Q: The target, a putative cytidine deaminase from Magnetofaba australis, offers a mostly helical site where exposed aromatic and aliphatic side chains lie among charges of both signs. How can a minibinder cover the greasy parts while satisfying the charges?

Target: MEHVEDDPLRAFLTKTMQDIGGAKLPDYLPASEIKRLLAEAWWARGFAHAPYSDYAVGAALLDENTGIHSGCNVENASLGLSMCAERVALFKGVCDGERHYLALSLVAEADAEGQPIAPCGACLQTLGEFLQPETTVFLASVAGALRVTTFGALFPKPFRLDPKGA

Starting binder: GELSPEEQEVADTLRALMRSEARLERRILRRLRAGGRDREGLEALLARIRALQARLRPLERYALDPAAQPEIEAAEDEYFAVMGELRRR

A: At the start, the binder's first helix pairs Arg19 with target Glu33, and Arg23 and Arg27 with target Glu40. Its third helix lays Phe80, Met83 and Arg87 along a target strip running from Leu9 to Trp43. All structures and outcomes here are model predictions, untested by experiment.

Q: Each variant alters the baseline, the best binder so far. What do R19Q and R87F do?

A: Predicted binding is much weaker, and no reliable pose emerges. Glutamine cannot keep Arg19's salt bridge to target Glu33, and phenylalanine's ring cannot replace Arg87's hydrogen bond to the backbone of target Trp42. Either loss could matter.

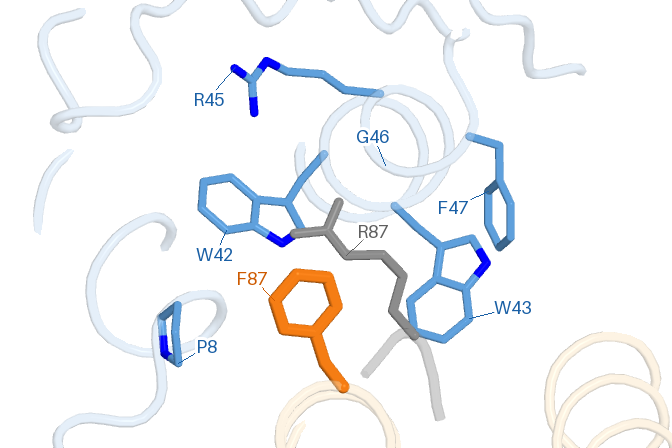
R87F near target Trp42, Trp43 and Gly46, with the old side chain gray, the new one orange and target residues blue. Dashes in these pictures mark polar contacts in a single prediction; the text counts only contacts that most of the models share.

Q: And A16L with A81G?

A: The pair is computed to be strongly unfavorable, leaving the pose uncertain. Binder Ala16 grazes target Ser32, Glu33 and Arg36, so leucine may not fit. Glycine could also loosen the third helix.

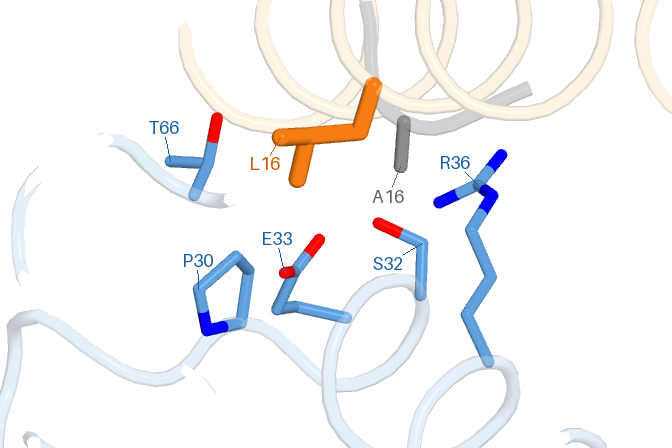
A16L beside target Ser32, Glu33 and Arg36.

Q: What about R19E, S20R and Y62F?

A: Predicted binding is far weaker, with no dependable placement. Charge repulsion is plausible: binder Glu19 would face target Glu33, and binder Arg20 target Arg36. Tyr62, in the second helix, has no steady contact to lose.

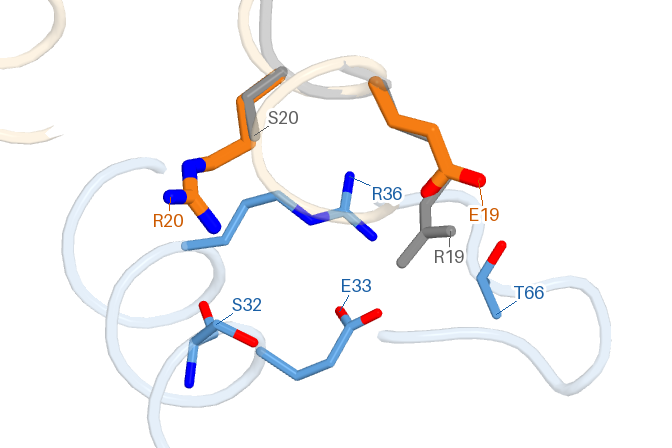
R19E and S20R near target Glu33 and Arg36, with the variant laid onto the baseline's pose.

Q: How do L17I and E76D fare?

A: Predicted binding is stronger, and this becomes the baseline. Glu76 pairs only with target Lys35, whereas the shorter Asp76 bridges both Lys35 and Arg36. Binder Ile17 and Phe80 now touch that arginine, and binder Arg19 and Arg23 no longer crowd its charge. Better accommodation of Arg36 may explain the gain, though neither swap is isolated.

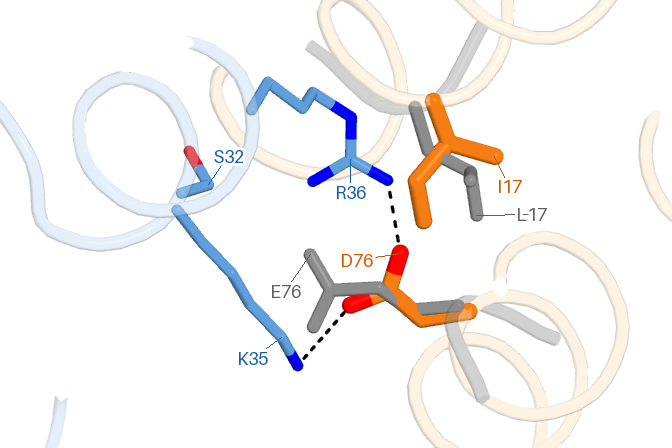
E76D and L17I around target Ser32, Lys35 and Arg36.

Q: What comes of L24M and G84T?

A: They are computed to be favorable, and both are kept. Where Gly84 only skims the target, threonine's hydroxyl hydrogen-bonds to target Asp7 and the side chain rests on Pro8. Binder Asp77 also reaches target Arg10, while Ile17 eases off Arg36. Met24 has no steady contact, making Thr84 the likelier contributor.

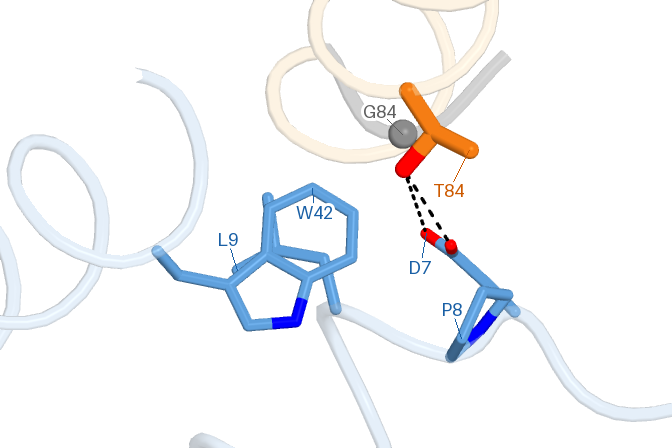
G84T beside target Asp7, Pro8 and Leu9.

Q: And R19K, L59F and R87Q?

A: Predicted binding is much weaker. Lys19 hydrogen-bonds to the backbone of target Asn65 but lacks arginine's salt bridge to Glu33. Gln87 holds only target Trp43, where arginine also covers Trp42, Gly46 and Phe47. Binder position 59 stays out of contact, and Thr84 slips off target Pro8.

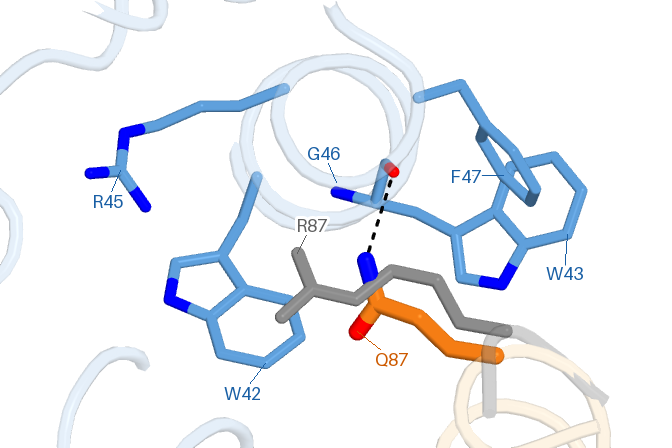
R87Q near target Trp42, Trp43, Gly46 and Phe47.

Q: What about Q69M, Y79F and R87Q?

A: This set is computed to be highly favorable and becomes the baseline. Here Gln87 keeps all of arginine's packing, and its amide hydrogen-bonds to the backbones of both target Trp42 and Trp43. Binder Met24 gains Trp43, though a few contacts elsewhere lapse. Met69 makes no steady contact and Phe79 only brushes target Arg36. Since R87Q also appears in the previous variant, its effect seems to depend on the accompanying swaps.

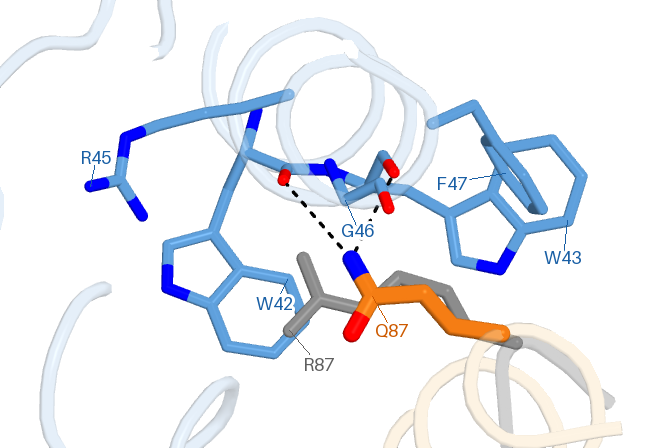
R87Q with target Trp42, Trp43, Gly46 and Phe47.

Q: What happens with S20E and A81K?

A: Predicted binding becomes far weaker, and the pose shifts. Binder Ser20 hydrogen-bonds to target Arg36, but glutamate finds no steady partner despite its complementary charge. Lys81 loses alanine's light touch on target Asp7. Size may matter more than charge here.

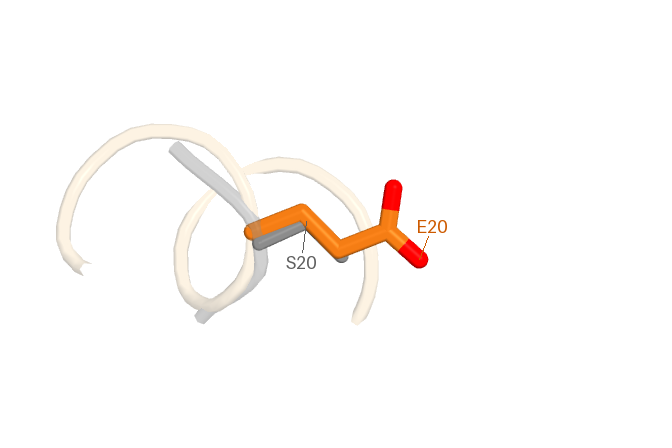
S20E, with the baseline binder laid onto the variant's pose.

Q: And Q87V with R88K?

A: The result is computed to be unfavorable. Valine still meets target Gly46 and Phe47, but it is short and nonpolar, and the hydrogen bonds and packing at Trp42 and Trp43 disappear. That is the probable cost, since binder position 88 has no steady contact either way.

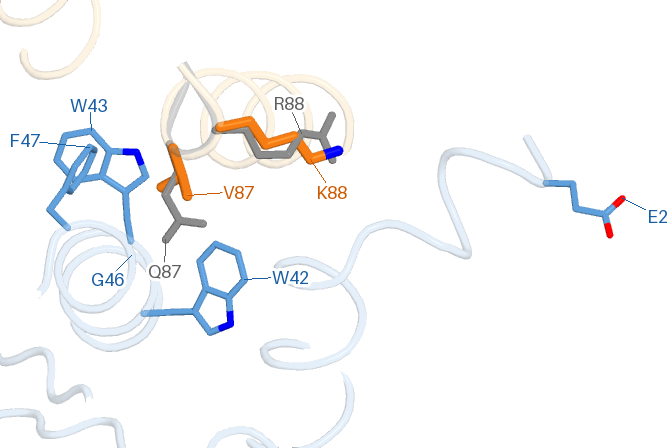
Q87V and R88K with target Glu2, Trp42, Trp43, Gly46 and Phe47.

Q: How about A16Y and M83V?

A: Predicted binding is much weaker, without a trustworthy pose. Binder Ala16 sits against target Ser32 and Arg36, where tyrosine, like leucine, may be too bulky. Valine would also lack Met83's reach across target Leu9, Ala39 and Trp43.

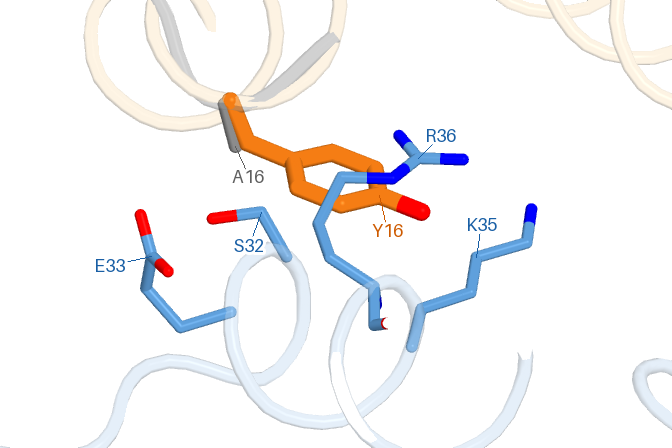
A16Y near target Ser32 and Arg36, with the variant laid onto the baseline's pose.

Q: What do R19K and D77A do?

A: Together they are computed to be very unfavorable. Lys19 hydrogen-bonds to target Thr66 but again misses Glu33, suggesting that arginine's longer, forked side chain matters beyond its charge. Ala77 still touches target Arg10 but cannot keep aspartate's salt bridge.

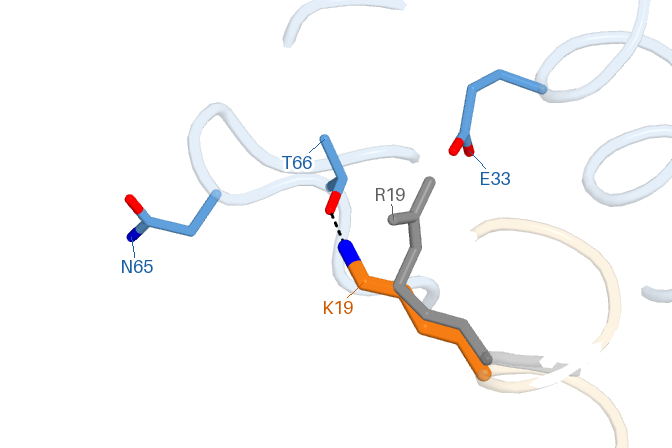
R19K among target Glu33, Asn65 and Thr66.

Q: And D77N with E78D?

A: Predicted binding is essentially unchanged, so the baseline stays. Asn77 gives up the salt bridge to target Arg10 while still leaning on it, and binder position 78 has no steady contact. That bridge looks dispensable, which points toward R19K in the previous variant.

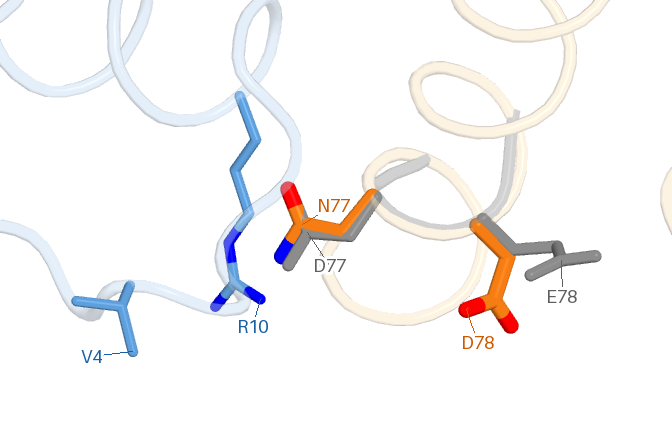
D77N and E78D near target Val4 and Arg10.

Q: What about L86W and R88K?

A: Predicted binding is weaker. Trp86 adds target Phe47 to leucine's contact with Trp43, but binder Gln87 loses its hydrogen bond to Trp42 and its packing on Trp43, and Met83 leaves target Ala39. The large ring may displace its neighbors. Position 88 again has no steady partner.

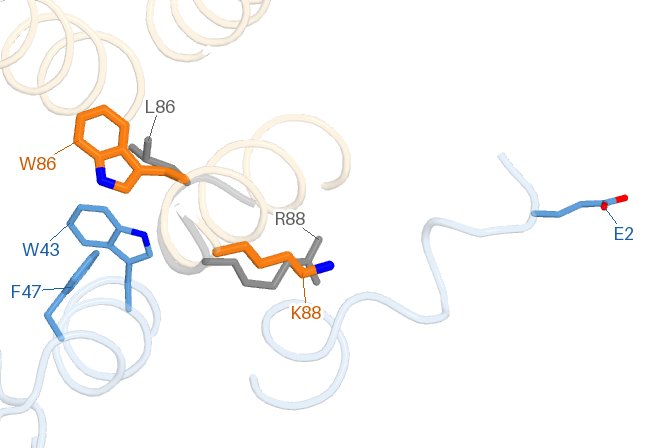
L86W and R88K with target Glu2, Trp43 and Phe47.

Q: How do D76Y and D77R turn out?

A: They are computed to be heavily unfavorable, and the pose is unresolved. Tyrosine cannot replace Asp76's salt bridges to target Lys35 and Arg36, and Arg77 would put a positive charge against target Arg10.

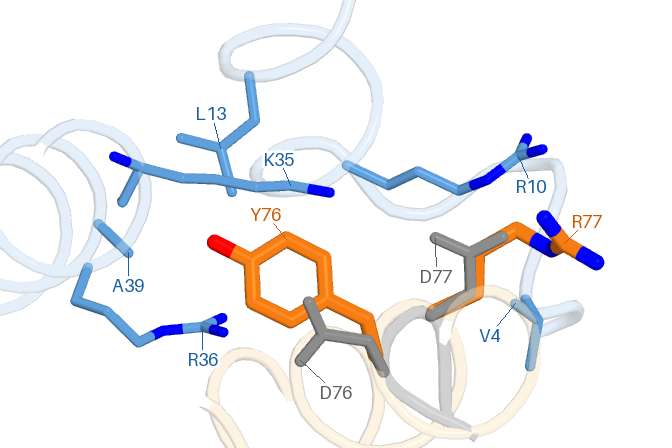
D76Y and D77R near target Arg10, Lys35 and Arg36, with the variant laid onto the baseline's pose.

Q: And R48N, F80A and A81F?

A: These swaps make predicted binding weaker. Phe80 spans target Leu9, Leu13, Lys35 and Arg36, whereas alanine meets only Leu9 and Arg10. Phe81 picks up target Met1 and Asp7, and Asn48 in the second helix grazes Met1, apparently too little to compensate.

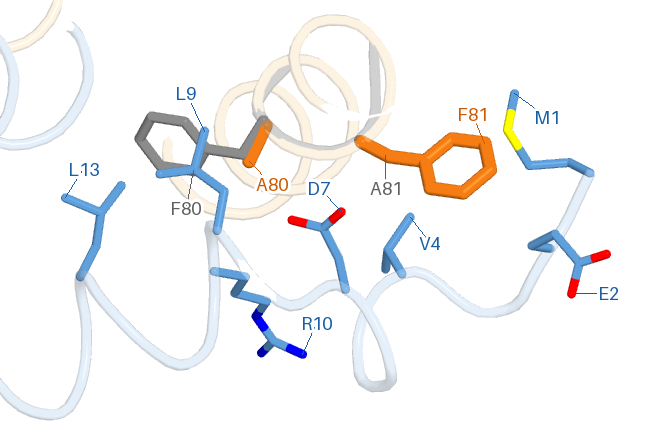
F80A and A81F among target Met1, Asp7, Leu9, Arg10 and Leu13.

Q: What of I17V, F80H and R88K?

A: Predicted binding is far weaker, and no convincing pose forms. Binder Ile17 only brushes target Arg36 and Arg88 has no steady contact, so suspicion falls on histidine, a more polar ring, replacing Phe80 against the target's leucines.

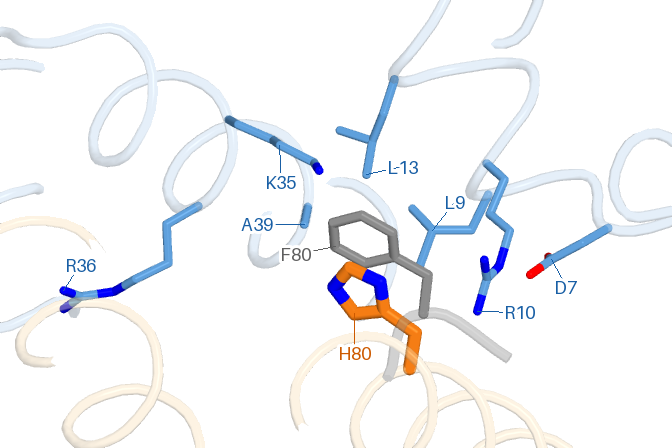
F80H near target Leu9, Leu13, Lys35 and Arg36.

Q: Which design comes out best?

A: The one carrying L17I, L24M, Q69M, E76D, Y79F, G84T and R87Q. Its predicted binding is much stronger than the starting binder's, and its interface is modelled with confidence.

Final binder: GELSPEEQEVADTLRAIMRSEARMERRILRRLRAGGRDREGLEALLARIRALQARLRPLERYALDPAAMPEIEAADDEFFAVMTELQRR

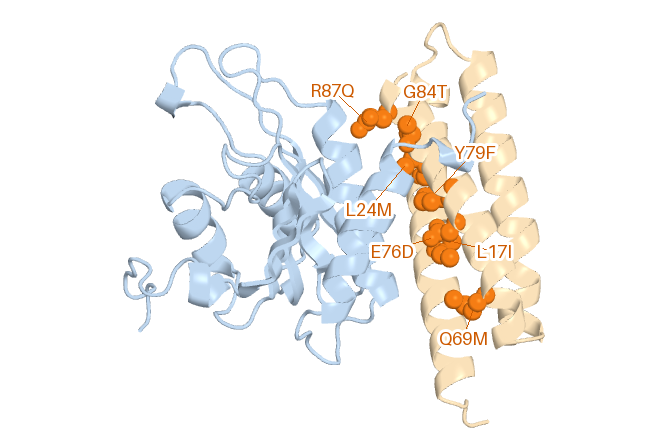
The final complex, with the target pale blue, the binder pale orange and changed side chains as orange spheres.

Q: So what does this target want from a binder?

A: The predictions favor nonpolar coverage edged by well-placed polar groups, though grouped swaps make each position's share an inference. Binder Phe80 covers target Leu9 and Leu13, while Met83, Leu86 and Met24 gather around target Trp43. Position 87 suits a long hydrogen-bond donor, here glutamine, reaching the backbone of target Trp42 and Trp43, and Thr84 suits target Asp7 and Pro8.

Among the charges, they favor binder Asp76 at target Lys35 and Arg36, and Arg19 at target Glu33. Arg23 and Arg27, never varied, pair with target Glu40, while position 77 tolerates neutral asparagine. They disfavor enlarging binder positions 16, 20 or 86, shrinking 80 or 83, making 80 polar, replacing Arg19 even with lysine, and setting like charges face to face.